# Supplementary Note: Mutational trials of a 94-residue minibinder against a plasmid maintenance system killer protein

The target is a plasmid maintenance system killer protein from an unclassified member of the Opitutae; the sequence shown may be one domain of it.

Target sequence: MEPYDFALDAEAIHAFTSESGREREKLLQIFDGLARHPFEPGDYSESGLTGREYQVKLQDDLIVTWWVDHAAKEVRIVRLEWA

Starting binder sequence: SARELFNYNVGLYRGTFEFLMEEGDPKSAGVFAKAVIQNEPNPDVIKAFLDFAVEEAKKADLDTRRRLLEALEKRGVEKDPLGKEHVEKVRKLV

Folding the sequences together gives this model.
């Protein structure tokens, strides 16, 4: 299987760049983990406005939302929220 | 106006990239550059940002330039034609 990578959508990149350097490094480790396991589901899924299925996972105090673009081999991270 | 919106978006991208590079975080700067390429619909805005990003990289020391290049390559930025051109320019700085 060819390796997957992650990509941040506009809302997620804004949240990412607003964090400190230490927190950004932790986020990158989480994103790399998602990309290493692109077929693993999140804690639950939800449908977007276009019907696309998004995975949602709570990791520590972070709620991360993504979908997988299998054609591009990318985990597309669309939202970062802190609980 | 369209020109005013263009200048505003380019300024936001440039400021964010500059901040990350000046903070010594070229890994995050590479992730951000990929996000601009993938999410910005106007290719002229992407080009203006990427030209700025090359000039910003020139201000950094050699180690930071190498780390930026590594991040751009790892994130597959070269898969996009504008990204490929950018990576080639950064490669010449290391």
């Amino acid at each position: 299987m060819e390796p997957y990578d992650f990509a941040l959508d506009a809302e997620a990149i804004h949240a990412f760049t607003s964090e400190s350097g230490r927190e950004r490094e932790k986020l990158l480790q989480i994103f790399d983990g998602l990309a290493r396991h692109p077929f693993e589901p999140g804690d639950y899924s939800e449908s977007g406005l276009t019907g696309r299925e998004y995975q949602v996972k709570l990791q520590d105090d972070l709620i991360v939302t993504w979908w997988v673009d299998h054609a591009a081999k990318e985990v597309r991270i669309v939202r970062l929220e802190w609980a | 106006s369209a020109r005013e919106l263009f200048n505003y978006n380019v300024g936001l991208y440039r400021g964010t990239f500059e901040f990350l590079m000046e903070e010594g975080d070229p890994k995050s700067a590479g992730v951000f550059a990929k996000a601009v390429i993938q999410n910005e619909p106007n290719p002229d805005v992407i080009k203006a940002f990427l030209d700025f990003a090359v000039e910003e990289a020139k201000k950094a020391d050699l180690d930071t330039r190498r780390r930026l290049l590594e991040a751009l390559e790892k994130r597959g930025v070269e898969k996009d034609p504008l990204g490929k051109e950018h990576v080639e320019k950064v490669r010449k700085l290391v």

Structures and outcomes alike are computed: each effect is a structure prediction model's estimate of the interface, and no experiment has confirmed any of them.

## The site and the starting interface

The binder faces a target surface built from strand residues (D5, F6, L8, E74) and helix residues (I13, F16, T17, R24, E25, L28, D32). Greasy patches lie beside charged groups of both signs.

Binder helix 2 is central. V31 contacts target F6, L8 and F16; F32 and A35 contact I13; S28 contacts F16. K34 forms salt bridges with D5 and E74 and hydrogen-bonds to the backbone of F6. Q38 hydrogen-bonds to E74, N39 to the backbone of L8, and K27 pairs with E25 while touching L28. In helix 1, T16 meets T17, L20 meets R24, and E23 pairs with R24, as does D25 in the following loop. Helix 4 adds R75, which pairs with D5 and D32 and covers F6.

Each trial starts from the current lead. A variant replaces the lead only if its predicted binding improves; otherwise its mutations are dropped.

## Trial 1: E23S + F32M + Q38D

With E23S in helix 1 and F32M + Q38D in helix 2, predicted binding is greatly reduced. E23 loses its salt bridge to target R24, and S23 makes only slight contact there. M32 still covers I13. Q38 had hydrogen-bonded to target E74; D38 instead sets a second negative charge near it, a likely source of repulsion. K34 also loses its links to D5 and the F6 backbone.

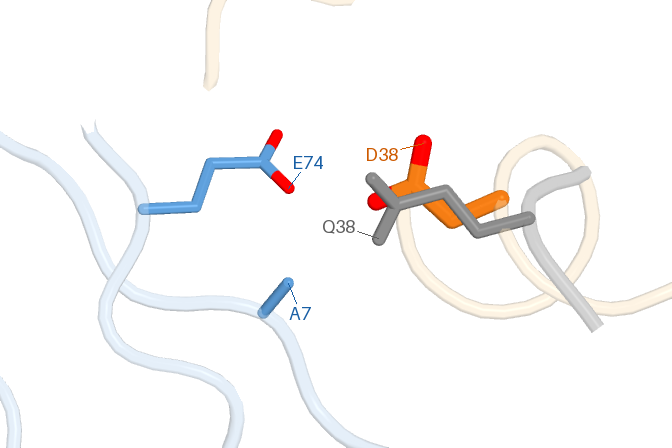
Close-up of Q38D near target residues A7 and E74, with the old side chain gray, the new one orange and the target's residues blue. In every panel, a dashed line is a polar contact in that particular model; the text follows the consensus of the predictions, so the two can differ.

## Trial 2: N39V + R75G + K79L

N39V in helix 2, R75G in helix 4 and K79L in a loop together leave predicted binding greatly reduced. N39's hydrogen bond to the backbone of target L8 gives way to a greasy contact between V39 and A10. G75 has no side chain to replace R75's salt bridges with D5 and D32 or its cover over F6, which probably matters. K79 has little contact before or after.

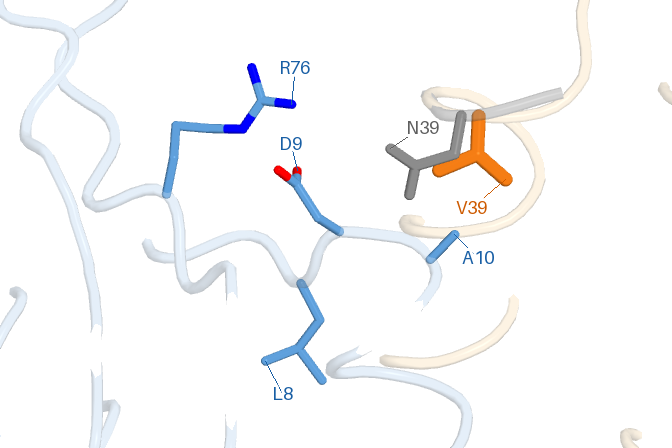
Close-up of N39V with target residues L8, D9, A10 and R76.

## Trial 3: D25L + A35F + N39H

For D25L in the loop after helix 1 and A35F + N39H in helix 2, predicted binding is greatly reduced. The model no longer places the binder with confidence, so new contacts cannot be read. At stake are D25's salt bridge with target R24, A35's contact with I13 and N39's hydrogen bond to the L8 backbone. Leucine cannot supply the negative charge that D25 offers R24, a plausible part of the loss.

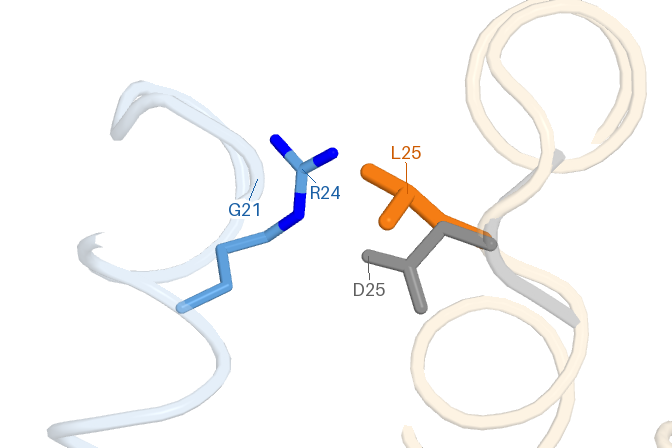
Close-up of D25L near target residues G21 and R24, with the variant laid onto the earlier design's pose.

## Trial 4: E23Q + K27E + S28H

E23Q at the end of helix 1 joins K27E + S28H at the start of helix 2, and predicted binding is greatly reduced, with no dependable placement. In the current lead, E23 pairs with target R24, K27 pairs with E25 and touches L28, and S28 lies against F16. K27E would turn an attraction to E25 into a repulsion, which probably contributes.

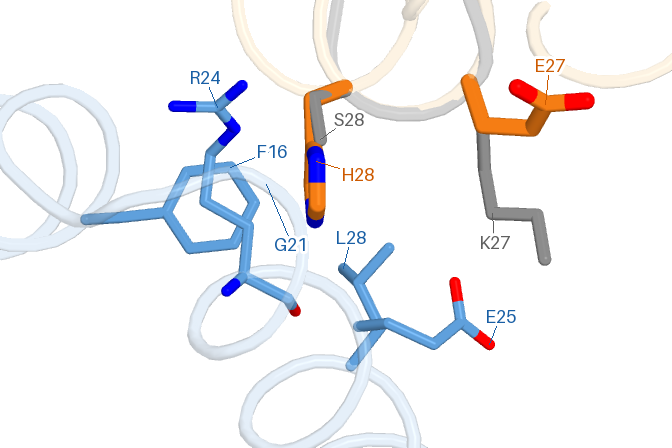
Close-up of K27E and S28H with target residues F16, G21, R24, E25 and L28, with the variant laid onto the earlier design's pose.

## Trial 5: D25W + V31I + N39Q

Combining D25W in the loop with V31I + N39Q in helix 2 gives greatly reduced predicted binding, and the binding arrangement becomes uncertain. D25 had paired with target R24, V31 had filled the space by F6, L8 and F16, and N39 had reached the L8 backbone. Tryptophan removes the charge that suits R24. The other two changes are chemically mild, and their share is unknown.

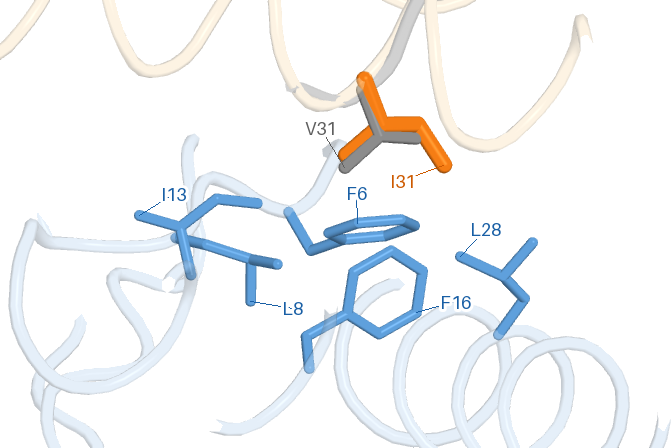
Close-up of V31I with target residues F6, L8, I13, F16 and L28, with the variant laid onto the earlier design's pose.

## Trial 6: F19I + V31L + N39K

With F19I in helix 1 and V31L + N39K in helix 2, predicted binding is greatly reduced, again without a trustworthy pose. F19 only grazes target R24 in the current lead, whereas V31 touches F6, L8 and F16 and N39 hydrogen-bonds to the L8 backbone. Leucine is as greasy as valine but larger, so fit may be the issue at 31; the contacts cannot settle it.

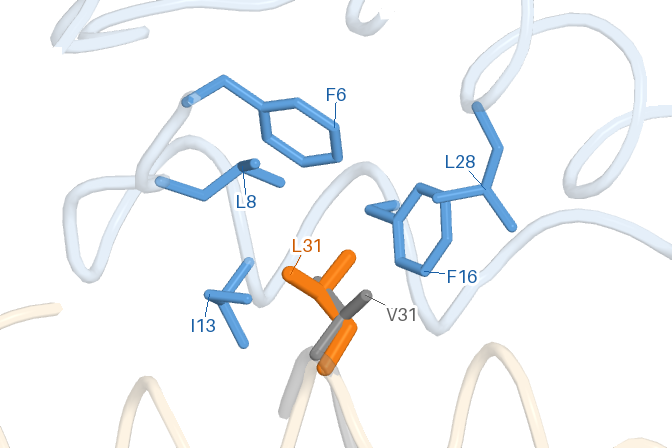
Close-up of V31L with target residues F6, L8, I13, F16 and L28.

## Trial 7: D25E + S28D + R75L

D25E in the loop, S28D in helix 2 and R75L in helix 4 leave predicted binding greatly reduced, and the model loses confidence in the complex. D25E keeps the charge that pairs with target R24, so charge alone doesn't explain the result. R75L, however, removes the positive charge that meets D5 and D32, and S28D puts a charge where serine had touched greasy F16. Either could contribute.

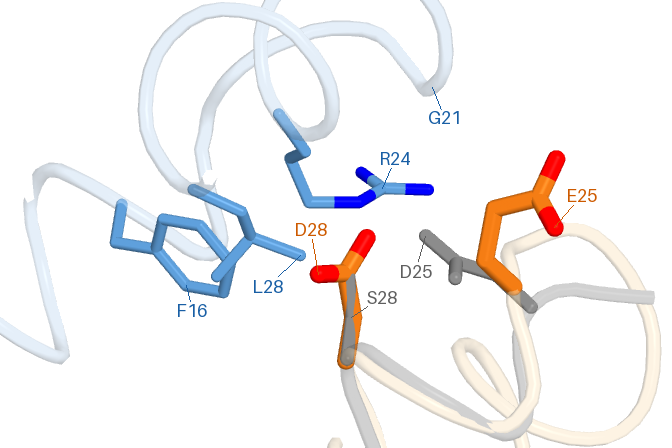
Close-up of D25E and S28D with target residues F16, G21, R24 and L28, with the variant laid onto the earlier design's pose.

## Trial 8: E23Q + A35V + Q38M

With E23Q in helix 1 and A35V + Q38M in helix 2, predicted binding is greatly reduced and no reliable arrangement emerges. E23 had paired with target R24, A35 had sat against I13, and Q38 had hydrogen-bonded to E74. Two of the changes discard polar partners: glutamine lacks E23's charge, and methionine cannot hydrogen-bond to E74 as Q38 does. That is a reasonable, though unproven, explanation.

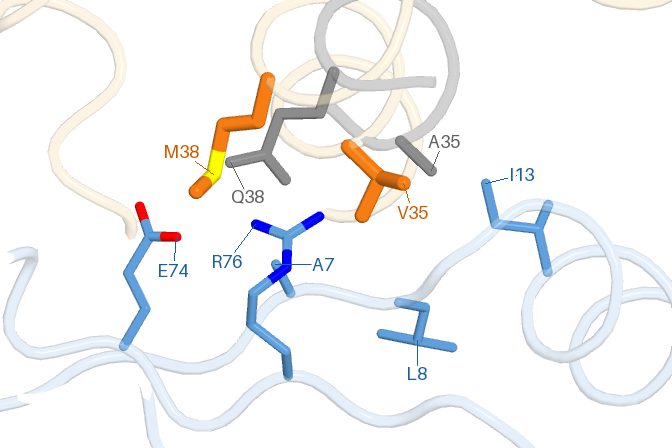
Close-up of A35V and Q38M with target residues A7, L8, I13, E74 and R76.

## Trial 9: R14K + F32Y + H86L

R14K in helix 1, F32Y in helix 2 and H86L in helix 5 together improve predicted binding. All three are carried forward in the new current lead. Positions 14 and 86 have no steady target contact before or after. Y32 keeps F32's contact with target I13 and adds T17; its ring stays aromatic while its hydroxyl suits a more polar neighbor, a possible reason for the gain. V31 loses its contact with L8, and no variant separates the three mutations.

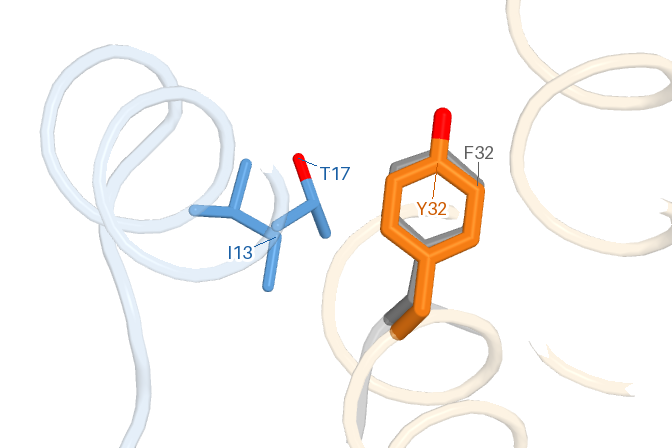
Close-up of F32Y with target residues I13 and T17.

## Trial 10: D25K + Y32L + A35T

Placing D25K in the loop and Y32L + A35T in helix 2 greatly reduces predicted binding, and the pose is no longer secure. In the current lead, D25 pairs with target R24, Y32 covers I13 and T17, and A35 touches I13. D25K sets positive against positive at R24, a probable penalty, while Y32L removes the aromatic ring.

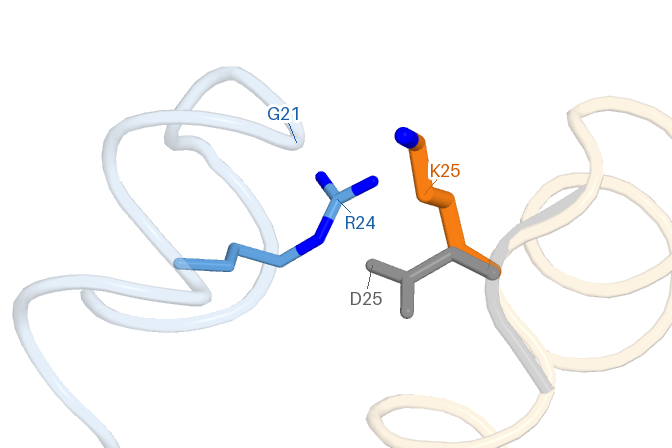
Close-up of D25K near target residues G21 and R24, with the variant laid onto the earlier design's pose.

## Trial 11: V31L + K34L + K74D

V31L + K34L in helix 2 and K74D in helix 4 give greatly reduced predicted binding. L31 actually gains greasy contact, moving from target F6 and L28 to F6, L8, I13 and F16. But K34 loses its salt bridge with D5, K74 loses its own with D32, and K27 lets go of E25. Lost positive charge against an acidic patch probably outweighs the added greasy contact.

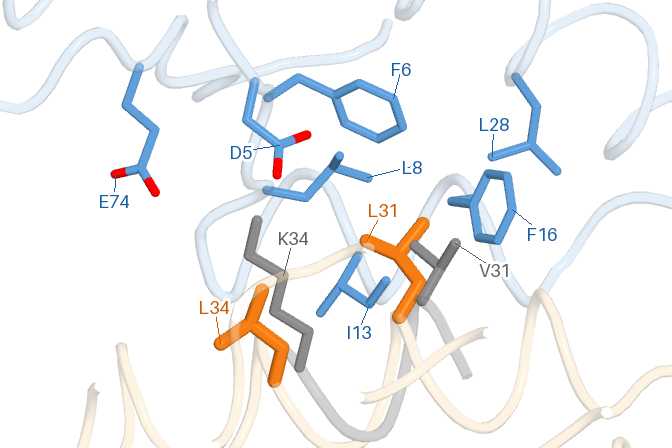
Close-up of V31L and K34L with target residues D5, F6, L8, I13, F16, L28 and E74.

## Trial 12: L12T + L20D + K34N

For L12T + L20D in helix 1 and K34N in helix 2, predicted binding is greatly reduced and the placement is unreliable. L12 grazes target H14 in the current lead, L20 lies on R24, and K34 pairs with D5. L20D could in principle attract R24, so its charge is no obvious fault. K34N removes the charge that D5 favors, the simpler suspect.

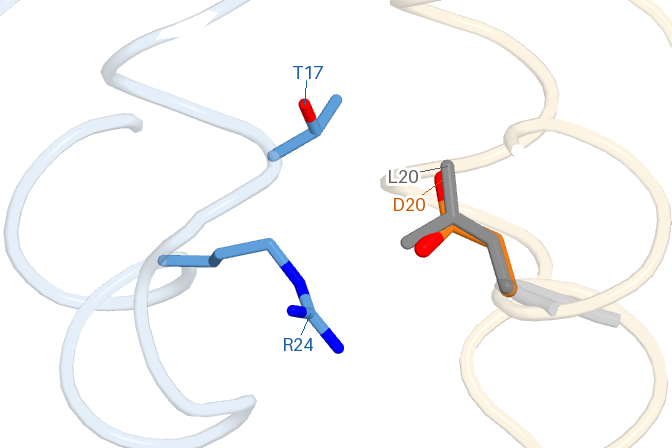
Close-up of L20D near target residues T17 and R24, with the variant laid onto the earlier design's pose.

## Trial 13: F19L + Y32Q + R75Q

F19L in helix 1, Y32Q in helix 2 and R75Q in helix 4 leave predicted binding reduced, though less severely than in the trials so far that lost ground. Q32 still touches target I13 and T17, but without an aromatic ring. Q75 stays on F6 and hydrogen-bonds to its backbone, yet R75's salt bridges with D5 and D32 vanish, as does K34's with D5. Lost charge pairing is the likeliest reason.

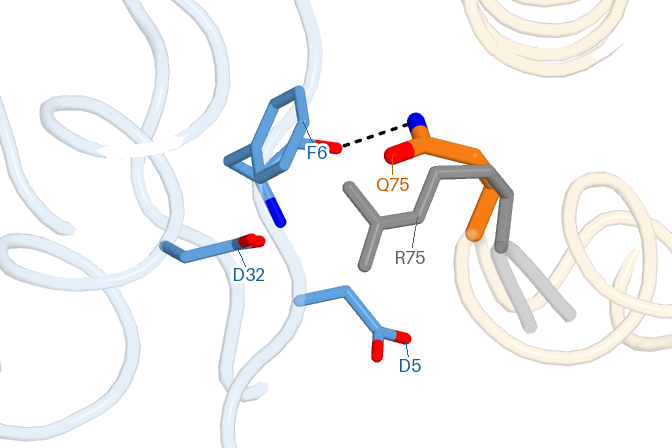
Close-up of R75Q with target residues D5, F6 and D32.

## Trial 14: T16L + K27H + Q38N

With T16L in helix 1 and K27H + Q38N in helix 2, predicted binding is greatly reduced. L16 has only a faint contact with target T17, H27 keeps L28 but not the salt bridge with E25, and N38 no longer hydrogen-bonds to E74. N39 gains contact with A10. The shorter N38 may fall short of E74, one plausible cost among three changes.

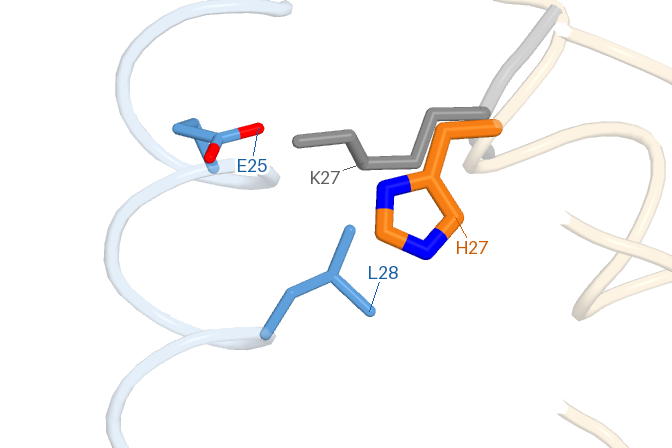
Close-up of K27H near target residues E25 and L28.

## Trial 15: L20Q + E23N + R75H

L20Q + E23N in helix 1 and R75H in helix 4 greatly reduce predicted binding. Q20 merely grazes target T17 and R24, where L20 had lain firmly on R24. E23 had little contact in this lead, and N23 has none that lasts. H75 still covers F6 and hydrogen-bonds to D5, but the salt bridges with D5 and D32 are gone, which probably weakens the hold on this acidic pair.

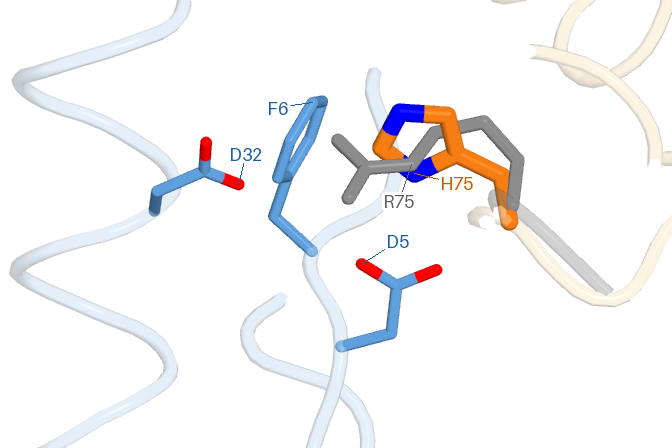
Close-up of R75H with target residues D5, F6 and D32.

## Trial 16: K27I + S28Q + K34F

K27I + S28Q + K34F, all in helix 2, leave predicted binding greatly reduced, and the model cannot settle on a pose. K27 had paired with target E25 and touched L28; S28 had met F16 and hydrogen-bonded to R24; K34 had paired with D5. Two lysines facing acidic residues become uncharged, a likely reason for the drop.

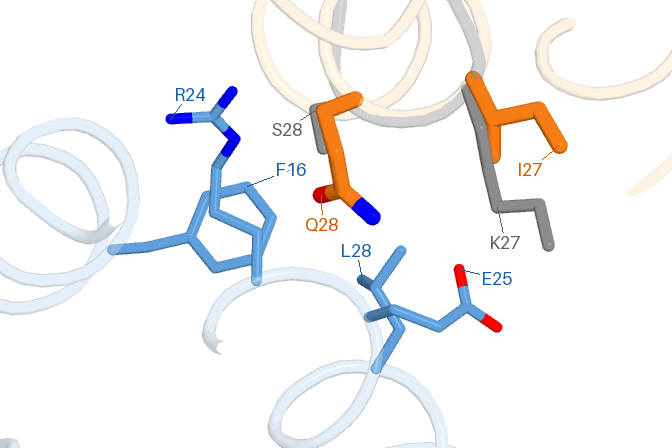
Close-up of K27I and S28Q with target residues F16, R24, E25 and L28, with the variant laid onto the earlier design's pose.

## Trial 17: F19R + K34E + K74R

With F19R in helix 1, K34E in helix 2 and K74R in helix 4, predicted binding is reduced, but not drastically. R19 hydrogen-bonds to the backbone of target T17 yet brings its positive charge close to R24. K34 and K74 give up salt bridges with D5 and D32, and neither replacement finds a steady partner. K34E, a negative charge in an acidic area, is a probable liability.

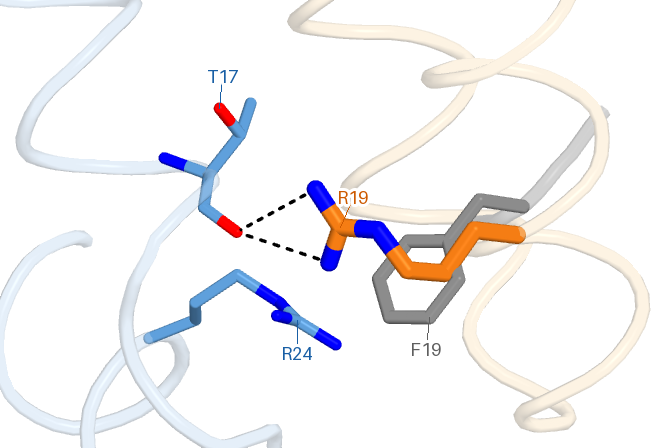
Close-up of F19R near target residues T17 and R24.

## Trial 18: L12E + L20D + S28F

L12E + L20D in helix 1 and S28F in helix 2 greatly reduce predicted binding, despite striking new contacts. D20 forms a salt bridge with target R24, and F28 spreads over F16, G21, R24, E25 and L28. Meanwhile T16 loses T17, and D25 loses its salt bridge with R24. Perhaps D20 merely takes over D25's partner; the contacts don't fully explain the size of the drop.

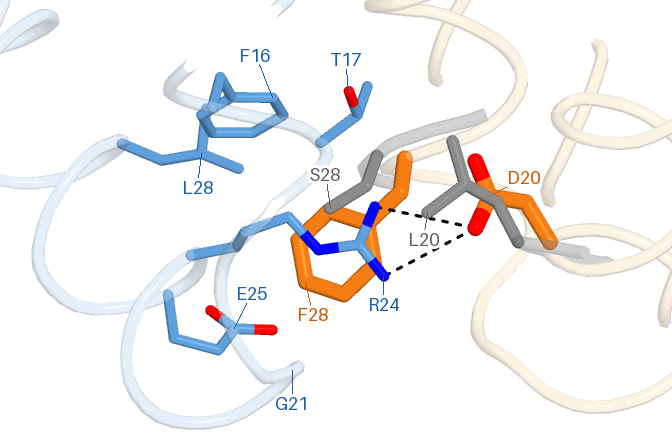
Close-up of L20D and S28F with target residues F16, T17, G21, R24, E25 and L28.

## Trial 19: E56Y + A60Q + R66E

E56Y in helix 3, A60Q in a loop and R66E in helix 4 improve predicted binding, and all three are carried forward. None of these positions touches the target before or after. V31 gains contact with target F16 while K27 loses L28, and these small shifts do not explain the improvement.

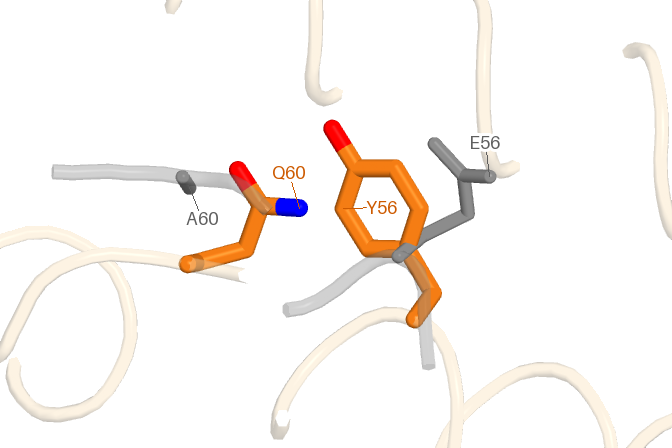
Close-up of E56Y and A60Q, with no target residue close enough to be drawn.

## The final design

The lead after Trial 19 is the best design overall, and its predicted binding is greatly improved over the start. It carries R14K, F32Y, E56Y, A60Q, R66E and H86L; of these, only Y32 contacts the target.

Final binder sequence: SARELFNYNVGLYKGTFEFLMEEGDPKSAGVYAKAVIQNEPNPDVIKAFLDFAVEYAKKQDLDTRERLLEALEKRGVEKDPLGKELVEKVRKLV

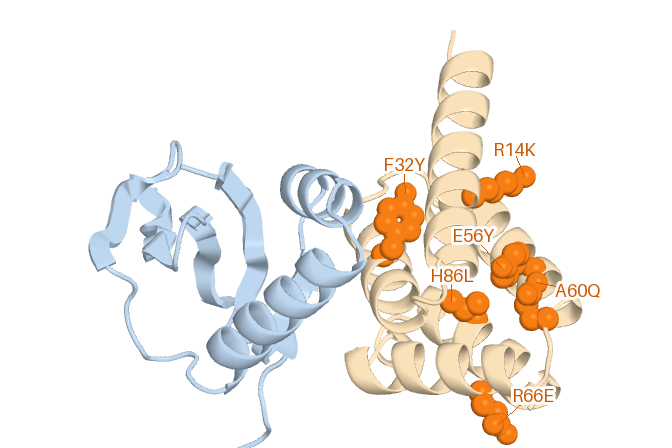
The whole final complex, with the target pale blue, the binder pale orange, and the side chains that differ from the start shown as orange spheres.

## What this target wants from a binder

These lessons are what the predictions favor. Mutations always came in threes, so no position's effect is isolated.

Target D5, D32 and E74 favor positive or hydrogen-bonding partners. K34 and R75 are the main anchors: every trial that replaced either lost ground, including those where Q75 or H75 kept some contact. Lysine and arginine are the side chains to keep there. Q38 suits E74; an acid risks repulsion, and N38 and M38 fared no better.

Target R24 favors a negative partner, supplied by D25 and, less consistently, E23. Avoid a positive charge at 25. Even D25E sat in a losing combination, so aspartate is the safer choice. A new acid at 20 is no substitute, since D20 paired with R24 and the design still lost; L20 is better left greasy.

The greasy patch of F6, I13 and F16 favors compact side chains at V31 and A35, and larger replacements there never appeared in an improved design. Position 32 favors an aromatic residue, with tyrosine reaching both I13 and T17. S28 is best kept small, as even F28's broad contacts came with a large loss. N39, which reaches the L8 backbone, also had no successful replacement.

Finally, more contacts do not guarantee better predicted binding, and changes away from the interface can accompany a gain that the contacts leave unexplained.